Fitting a minibinder to a CYTH domain protein

How do you cover an oily patch of protein without stranding the polar groups around it? This site on a CYTH domain protein from the Terrabacteria group mixes aromatic and aliphatic side chains with charges and exposed backbone. Burying the greasy parts is generally favorable, but any polar group that loses its water needs a new partner.

The target sequence is: MATSIEIEAKALLTQKDYIKVLRHFKLDVVDGFIQKNYYIDTENRDLRNQGLSLRVRRLNGYNMSFKLPMAEGLLEKTQTLTREQFEDFESHGKFPEGDISNFIESLYINPCDLKIIATLTTLRILQDYEDLTLAIDENRYGETQDYELEMEATSMKKAQHLLKKVCDEVGIVYKENHTSKQKRAMDALSVVK

The 63-residue minibinder starts as: MSDELEKFLKKAAKKDGLDPRLVEVLRDFLEDADGDGDITVETIKELIEIILKQKKKAKKKRN

Computed backbone of the complex, before any changes:
Amino acid sequence: MATSIEIEAKALLTQKDYIKVLRHFKLDVVDGFIQKNYYIDTENRDLRNQGLSLRVRRLNGYNMSFKLPMAEGLLEKTQTLTREQFEDFESHGKFPEGDISNFIESLYINPCDLKIIATLTTLRILQDYEDLTLAIDENRYGETQDYELEMEATSMKKAQHLLKKVCDEVGIVYKENHTSKQKRAMDALSVVK
Amino acid sequence: MSDELEKFLKKAAKKDGLDPRLVEVLRDFLEDADGDGDITVETIKELIEIILKQKKKAKKKRN
């Protein structure tokens, strides 16, 4: 288990600009890896209504992350799950025990009411840039596909500065993204099939 | 979590009338943060504020 403050800047990309980023860094999709996100909330969105988020990310295992808004960045608590723990949750609604479950109970939210609300698959390419790492993401959820850059740093000013520098070097407009993958995936559920 | 942060957590939780079990929950939630210095007294204040807001909402629903 780990606890940290996550501070990151994000930029939305068009497909054309995503391709420009790949060309600039001499990358292609074989340099990336696939991760799947399972976004978790109650039917009434009790976590989202407080700006809280909960997910399990599948990438060489299952990692549950709980995020809370701070003055700068997000407090992130991560808990590794076994395959059995995830499958018990996915199939039977048995939320994994641990510090995240205990904290959620302290918010007067019953962990038994938590379920997978939405999923999102990301093809992520990591590129070293100065002393940081640039994440280049292609996301798919429901019928939607979008693209973004993420830059995590020790301050928002540094994250935004370097992300803008990347966009300037590639020759694309830095379009700030303030809407999380989770919010986008969950909002896409409003589309009736 | 450092001794200084733990003392602050206990003091702040007592000031706001939070259950001693909640102090333990928060301590466990923050346990592995001390090594990189990300967690501060402001982090603890913000967590307690989130809890207090939710406690207020839960009381409202019951009334």
């Amino acid at each position: 288990m780990a606890t940290s403050i996550e501070i990151e800047a994000k930029a939305l990309l068009t497909q054309k600009d995503y391709i420009k980023v790949l060309r600039h860094f001499k990358l292609d999709v074989v340099d990336g890896f696939i991760q799947k996100n399972y976004y978790i909330d109650t039917e009434n969105r009790d976590l989202r209504n407080q700006g809280l988020s909960l997910r399990v990310r599948r990438l060489n295992g299952y990692n549950m992350s709980f995020k809370l808004p701070m003055a700068e960045g997000l407090l992130e608590k991560t808990q590794t799950l076994t395959r059995e723990q995830f499958e018990d949750f996915e199939s039977h609604g048995k939320f994994p025990e641990g510090d995240i479950s205990n904290f959620i109970e302290s918010l007067y939210i019953n962990p038994c009411d938590l379920k997978i609300i939405a999923t999102l698959t990301t093809l992520r390419i990591l590129q070293d840039y100065e002393d940081l790492t640039l994440a280049i993401d292609e996301n798919r959820y429901g019928e939607t596909q979008d693209y973004e850059l993420e830059m995590e740093a020790t301050s928002m000013k540094k994250a935004q500065h370097l992300l803008k520098k990347v966009c300037d070097e590639v020759g694309i407009v830095y379009k700030e993204n303030h809407t999380s993958k989770q919010k986008r995936a969950m909002d896409a559920l409003s589309v009736v099939k | 979590m450092s001794d200084e942060l733990e003392k602050f957590l206990k003091k702040a939780a007592k000031k706001d009338g939070l259950d001693p079990r909640l102090v333990e929950v928060l301590r466990d939630f923050l346990e592995d943060a001390d090594g990189d210095g990300d967690i501060t007294v402001e982090t603890i204040k913000e967590l307690i504020e989130i809890i207090l807001k939710q406690k207020k909402k839960a009381k409202k629903k019951r009334n």

All structures and outcomes here are computed predictions, not measurements. Each trial makes its swaps in the binder, working from the running best, which at first is the starting design.

1. Threonine 43 to valine and lysine 55 to alanine alter helix 3, where the old residues rest on target Leu75 and Tyr108, respectively. Is this variant predicted to improve on the running best? No, they are roughly equal, and the starting design stays. Binder Val43 meets target Met70 instead, while Ala55 still reaches target Tyr108. Contacts gained and lost elsewhere may cancel out.

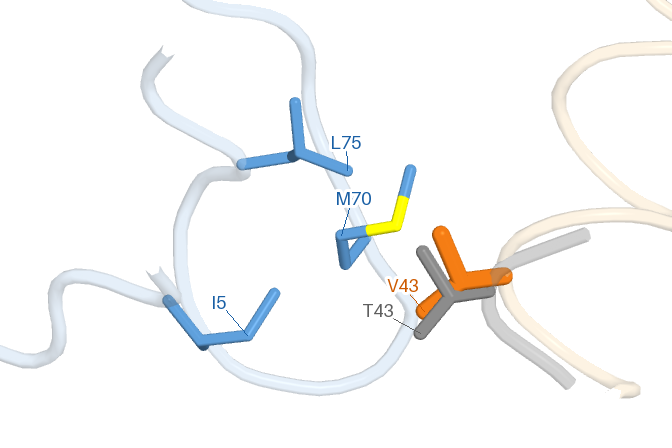
Threonine 43 to valine, with the old side chain gray, the new one orange, and target Ile5, Met70 and Leu75 blue. Throughout, dashed lines are the polar contacts of just the one model drawn; only those that persist from model to model count as bonds in the text.

2. Valine 25 to isoleucine and leucine 30 to tyrosine join glutamate 46 to alanine and isoleucine 51 to threonine. Binder Val25 and Ile51 share target Phe103, Leu30 grazes target Thr3 and Leu75, and Glu46 hydrogen-bonds to the backbone of target Ala71. True or false: this costs predicted binding? True, a great deal, and no reliable complex emerges. Losing the hydrogen bond and some oily surface could both contribute.

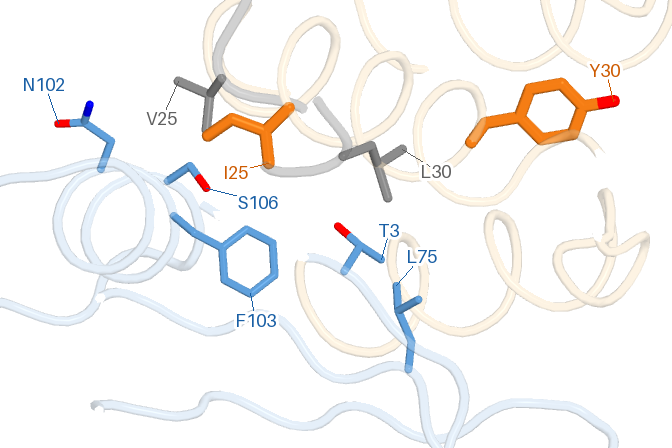
Valine 25 to isoleucine and leucine 30 to tyrosine, near target Thr3, Leu75, Asn102 and Phe103.

3. Aspartate 28 to glycine and phenylalanine 29 to histidine change helix 2. The aspartate sits near the like-charged target Asp99, and the ring nestles among target Phe66, Leu68, Lys77 and Phe103. Would the variant outcompete the running best? No, it is predicted to lose badly, and its placement is uncertain. Glycine may loosen the helix, and histidine may be too polar for that pocket.

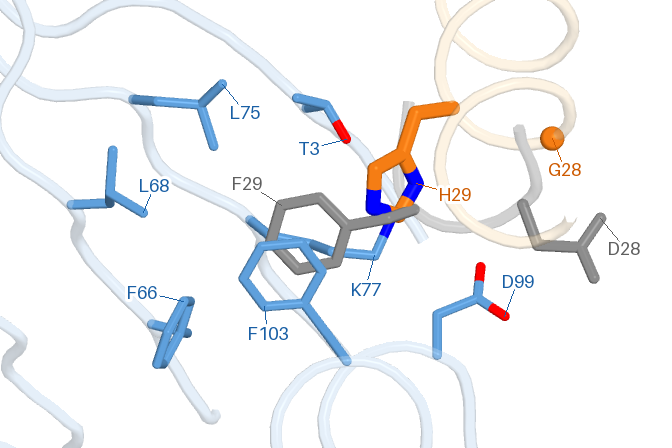
Aspartate 28 to glycine and phenylalanine 29 to histidine, with target Phe66, Leu68, Lys77, Asp99 and Phe103.

4. Phenylalanine 29 to glutamate replaces the same ring, alongside leucine 30 to valine, aspartate 32 to phenylalanine and lysine 57 to leucine, at positions with little or no target contact. Is the modelled binding tighter or looser? Far looser, with no dependable pose. Burying a charge among oily residues is a likely cause, though the swaps cannot be separated.

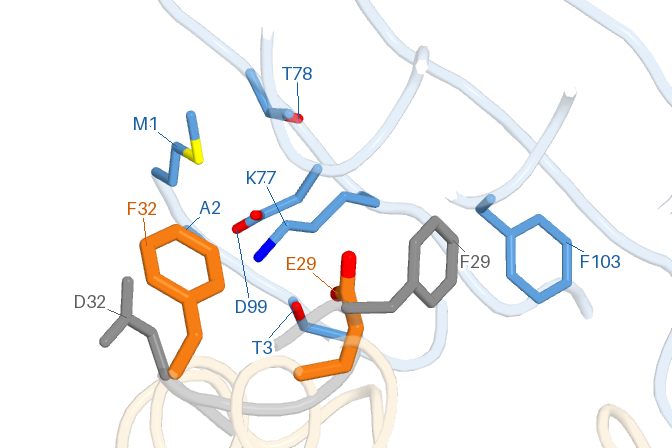
Phenylalanine 29 to glutamate and aspartate 32 to phenylalanine, laid onto the earlier pose near target Thr3, Lys77 and Phe103.

5. Aspartate 32 to asparagine changes a loop residue that brushes the start of the target chain, and alanine 58 to phenylalanine enlarges one lying against target Tyr108. Is an improvement predicted? No, a large step backward, and the binder cannot be placed reliably. The new ring may crowd the tyrosine, but the loop swap could matter too.

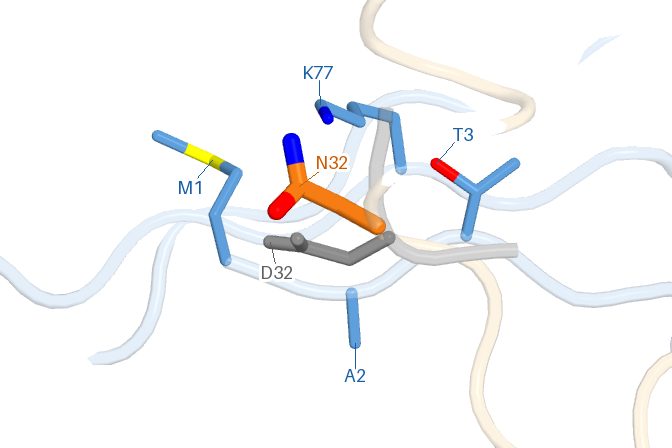
Aspartate 32 to asparagine, beside target Met1, Ala2, Thr3 and Lys77.

6. Glutamate 46 to lysine reverses a charge beside target Met70 and Ala71, while lysine 55 to phenylalanine changes a contact with target Tyr108. True or false: binding is expected to suffer? True, severely, and no convincing arrangement is found. Lysine cannot accept a backbone hydrogen bond as glutamate can, which may explain part of the loss.

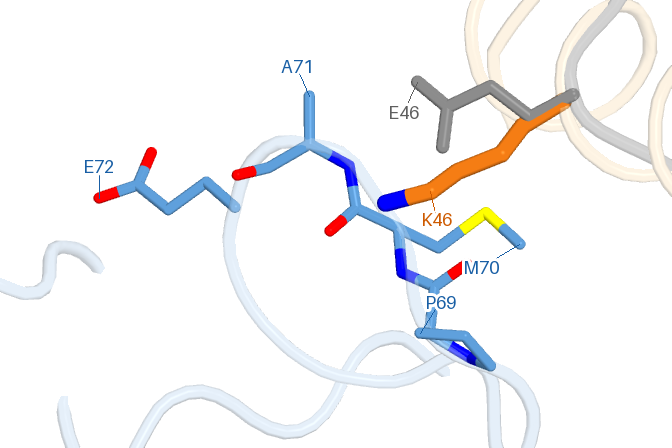
Glutamate 46 to lysine, laid onto the earlier pose by target Pro69, Met70, Ala71 and Glu72.

7. Leucine 22 to phenylalanine and aspartate 32 to leucine alter glancing contacts. With them come isoleucine 39 to tyrosine and leucine 47 to methionine, where the old residues lean on target Ile5 and Phe103, respectively. Would this design outcompete the running best? No, it is expected to fall far behind, with no trustworthy pose. The added bulk may be more than the interface can hold.

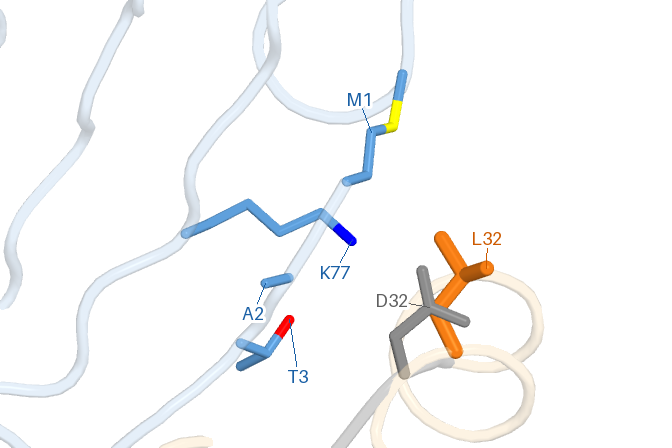
Aspartate 32 to leucine, laid onto the earlier pose near target Met1, Ala2, Thr3 and Lys77.

8. Aspartate 38 to asparagine neutralizes a loop residue hydrogen-bonded to the backbone of target Ile5, and leucine 47 to tyrosine replaces a neighbor of target Phe103. Is predicted binding tighter or looser? Much looser, and the complex is left unresolved. One plausible reading is that tyrosine is too large for this spot on helix 3.

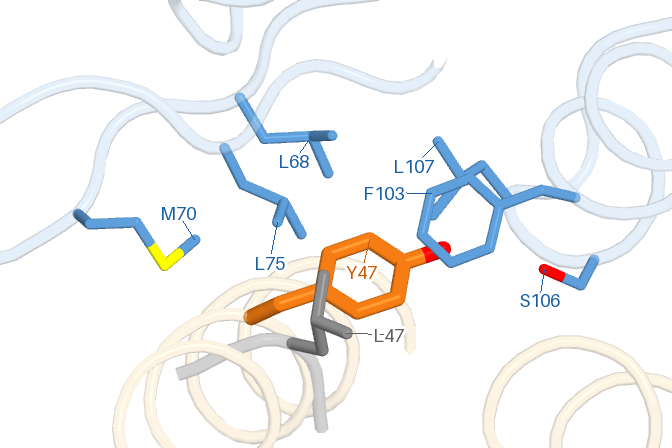
Leucine 47 to tyrosine, laid onto the earlier pose among target Leu68, Met70, Leu75 and Phe103.

9. Glutamate 6 to lysine, in helix 1, and aspartate 19 to serine, in a loop, change residues with no lasting target contact. Is this predicted to be an improvement? Yes, and it becomes the running best. Neither new residue engages the target steadily, so contacts do not explain the gain. Reduced negative charge might help the fold or its long-range electrostatics.

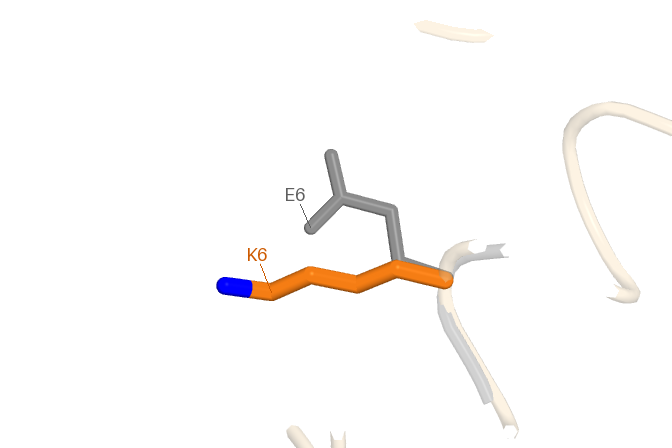
Glutamate 6 to lysine, with no target residue close enough to draw.

10. Phenylalanine 29 to leucine replaces the ring beside target Phe66 and Phe103, and aspartate 32 to glutamate lengthens a residue skimming target Thr3. True or false: the pair weakens computed binding? True, greatly, leaving no credible pose. Leucine is oily but smaller and not flat, so the pocket may need shape as well as hydrophobicity.

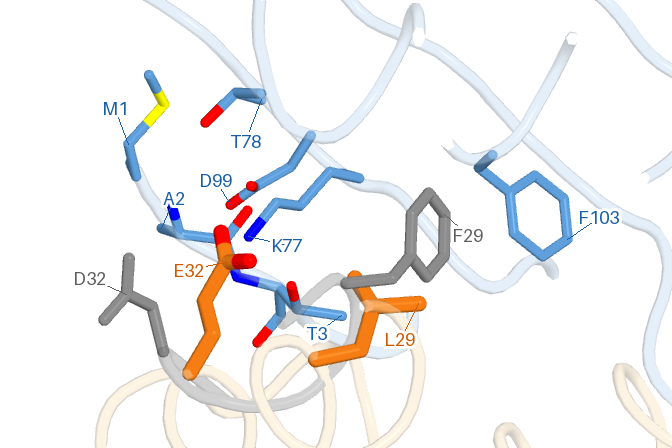
Phenylalanine 29 to leucine and aspartate 32 to glutamate, laid onto the earlier pose near target Thr3, Lys77 and Phe103.

11. Valine 25 to alanine trims a side chain lying on target Asn102 and Phe103, while phenylalanine 29 to tryptophan enlarges the ring in the pocket. Would the variant outcompete the running best? No, it is predicted to lose by a wide margin, and its position is unclear. Tryptophan may overfill the pocket, while alanine may leave a gap nearby.

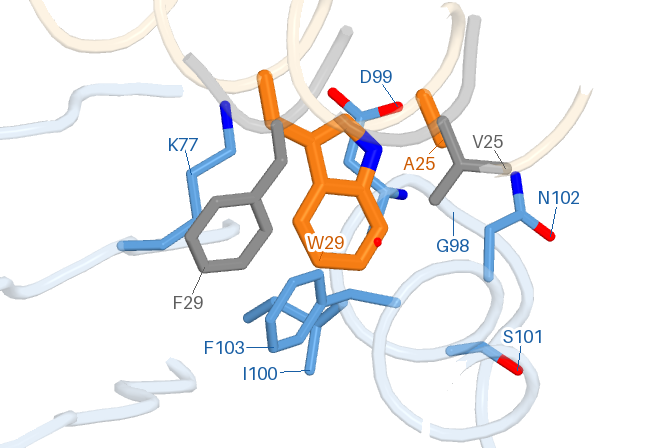
Valine 25 to alanine and phenylalanine 29 to tryptophan, laid onto the earlier pose by target Lys77, Asn102 and Phe103.

12. Phenylalanine 29 to methionine and aspartate 32 to glutamate revisit the pocket and loop. Glutamine 54 to isoleucine removes hydrogen bonds to target Gln50 and Leu107, and alanine 58 to methionine extends a contact with target Tyr108. Is modelled binding tighter or looser? Looser, and the binder shifts. Its Glu32 hydrogen-bonds to target Thr3, and its Ile54 and Met58 find extra packing, but Met29 misses target Phe66 and Leu68. The emptier pocket may outweigh those gains.

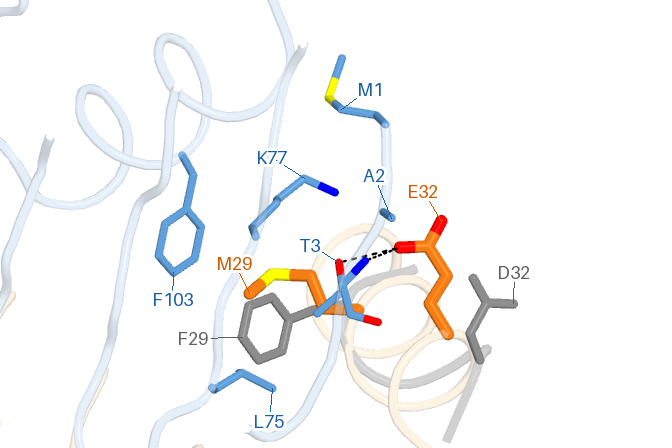
Phenylalanine 29 to methionine and aspartate 32 to glutamate, with the old binder laid onto the new pose near target Thr3, Leu75, Lys77 and Phe103.

13. Phenylalanine 29 to methionine again replaces the pocket ring, now with isoleucine 39 to leucine, at a loop position that only grazes target Leu75 in the running best. Is an improvement predicted? No, a big step backward, without a reliable pose. Both Met29 designs lose ground, which casts suspicion on that swap, though their other swaps seem to affect how much.

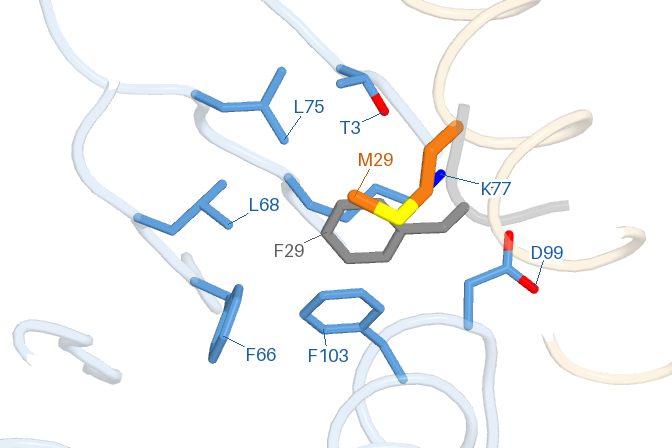
Phenylalanine 29 to methionine, among target Phe66, Leu68, Lys77 and Phe103.

14. Aspartate 36 to alanine changes a loop residue with no steady partner, and glutamine 54 to isoleucine gives up the hydrogen bonds to target Gln50 and Leu107. True or false: predicted binding drops? False, it rises, and both swaps carry forward. Binder Ile54 still lies against both residues, Lys55 gains hydrogen bonds to target Tyr108 and the backbone of target Ser106, and Leu30 settles onto target Leu75. An oily side chain may seat helix 3 better, a benefit possibly masked in trial 12, though the loop swap may contribute.

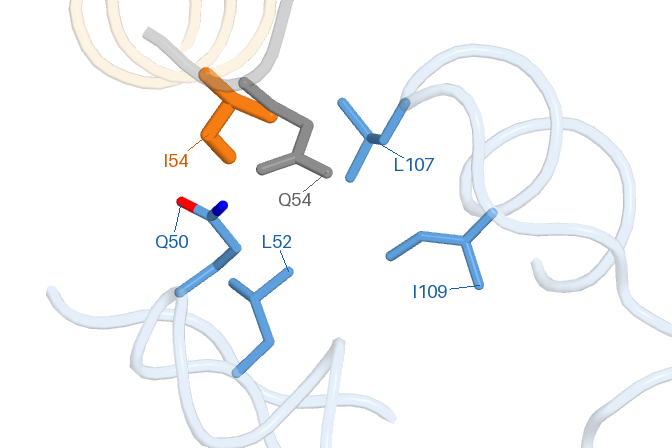
Glutamine 54 to isoleucine, beside target Gln50, Leu52, Leu107 and Ile109.

15. Isoleucine 50 to lysine alters a light contact with target Leu68, Pro69 and Met70, and isoleucine 51 to leucine reshapes one with target Phe103. Would this outcompete the running best? No, it is expected to lose heavily, and no dependable complex forms. A charge facing oily residues is probably costly, and the altered branching may also fit poorly.

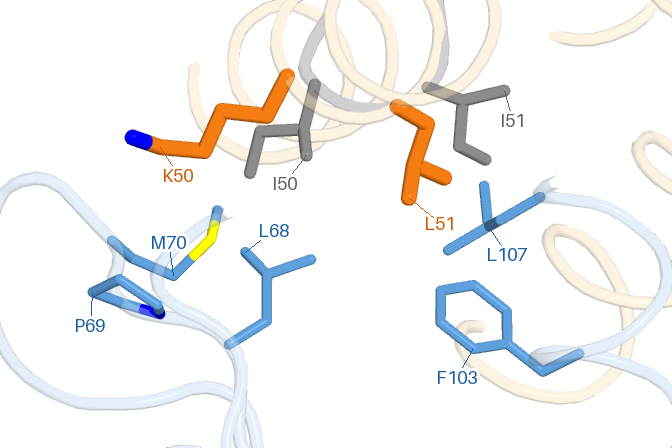
Isoleucine 50 to lysine and isoleucine 51 to leucine, with target Leu68, Pro69, Met70 and Phe103.

16. Aspartate 38 to glutamine changes the loop residue against target Ser4 and Ile5, and leucine 47 to threonine shrinks one against target Leu75 and Phe103. Is computed binding tighter or looser? Neither, it is about the same, so the running best stays. Binder Gln38 keeps the hydrogen bond to the backbone of target Ile5. Thr47 makes only faint contact, but binder Ile50 now presses on target Pro69, perhaps compensating.

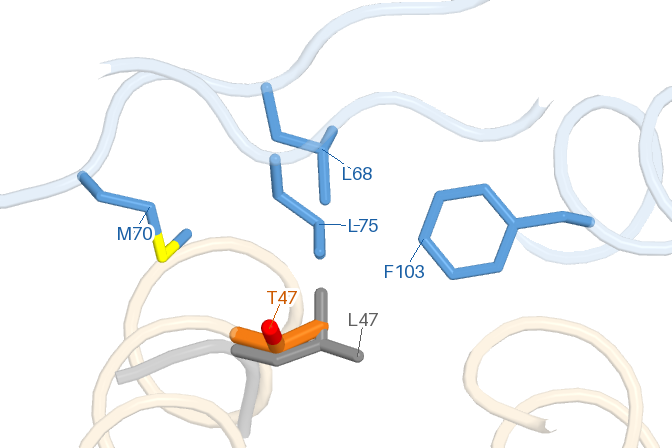
Leucine 47 to threonine, near target Leu68, Met70, Leu75 and Phe103.

17. Leucine 22 to methionine and valine 25 to isoleucine change helix 2, where the leucine brushes target Ser106 and the valine covers target Asn102 and Phe103. They come with aspartate 32 to glutamine, near target Thr3, and leucine 47 to valine, against target Leu75 and Phe103. Is an improvement predicted? Yes, and this becomes the running best. Binder Met22 and Ile25 both reach target Phe103 and Ser106, while Gln32 and Val47 hardly engage. Fuller packing along helix 2 is a plausible reason, and would suggest that Ile25 was let down by its companions in trial 2.

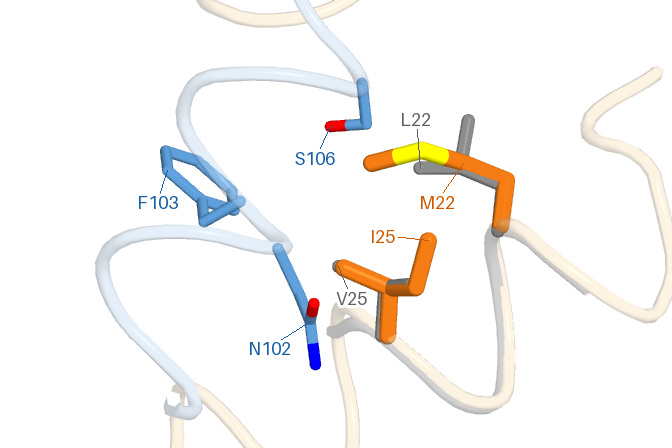
Leucine 22 to methionine and valine 25 to isoleucine, beside target Asn102, Phe103 and Ser106.

18. Glycine 35 to alanine changes a loop residue without steady target contact, and lysine 55 to alanine removes a side chain that rests on target Tyr108 and hydrogen-bonds to the backbone of target Ser106. True or false: this costs predicted binding? True, a lot. The binder shifts, its Ala55 only skims target Leu107 and Tyr108, and its Met22 leaves target Phe103. Ala55 was tolerated in trial 1, so the lysine's newer hydrogen bond may now matter, or the loop may need glycine's flexibility.

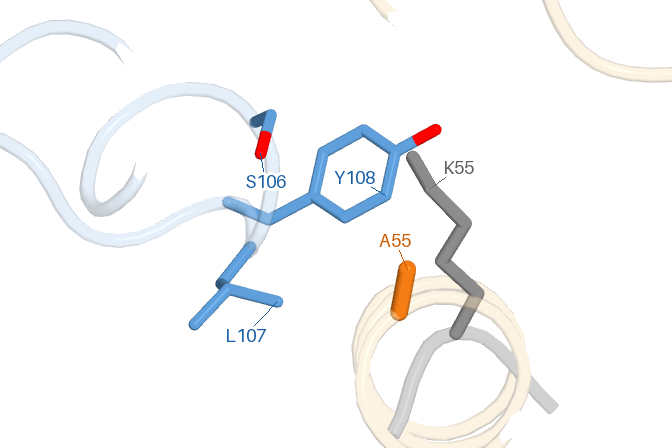
Lysine 55 to alanine, near target Ser106, Leu107 and Tyr108.

The best design overall comes from trial 17 and also carries the swaps of trials 9 and 14. It is predicted to bind far better than the start, with a confidently modelled interface.

Its sequence is: MSDELKKFLKKAAKKDGLSPRMVEILRDFLEQADGAGDITVETIKEVIEIILKIKKKAKKKRN

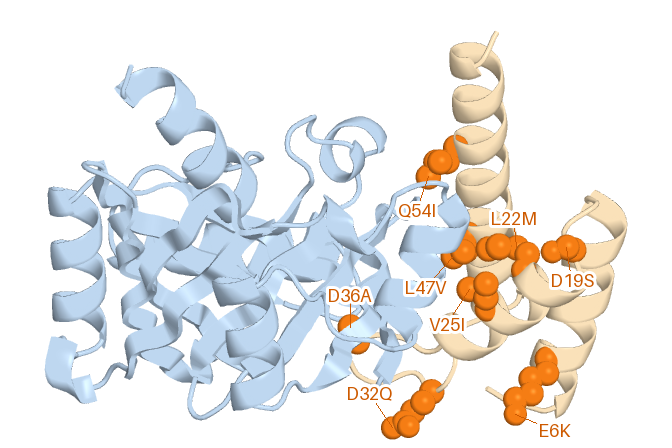
The whole final complex, with the target pale blue, the binder pale orange, and side chains that differ from the start as orange spheres.

What does this target want? The predictions favor oily side chains from two helices gathered around target Phe103. Binder Phe29 looks central, filling the pocket by target Phe66 and Leu68 while its backbone hydrogen-bonds to target Thr3 and Lys77. Every variant replacing it fares worse, although none changes it alone. Around it, the favored binder residues are aliphatic: Met22, Ile25 and Leu30 on helix 2, and Ile50, Ile51 and Ile54 on helix 3.

At the rim, the predictions favor polar side chains that reach target backbone, with binder Glu46 meeting target Ala71 and binder Lys55 meeting target Ser106, plus a small binder Ala58 against target Tyr108. Since swaps always come in groups, the warnings are inferences: avoid charges at binder positions 29 and 50, avoid large side chains at 47 and 58, and be wary of removing the hydrogen bonds at 46 and 55 or the loop glycine at 35.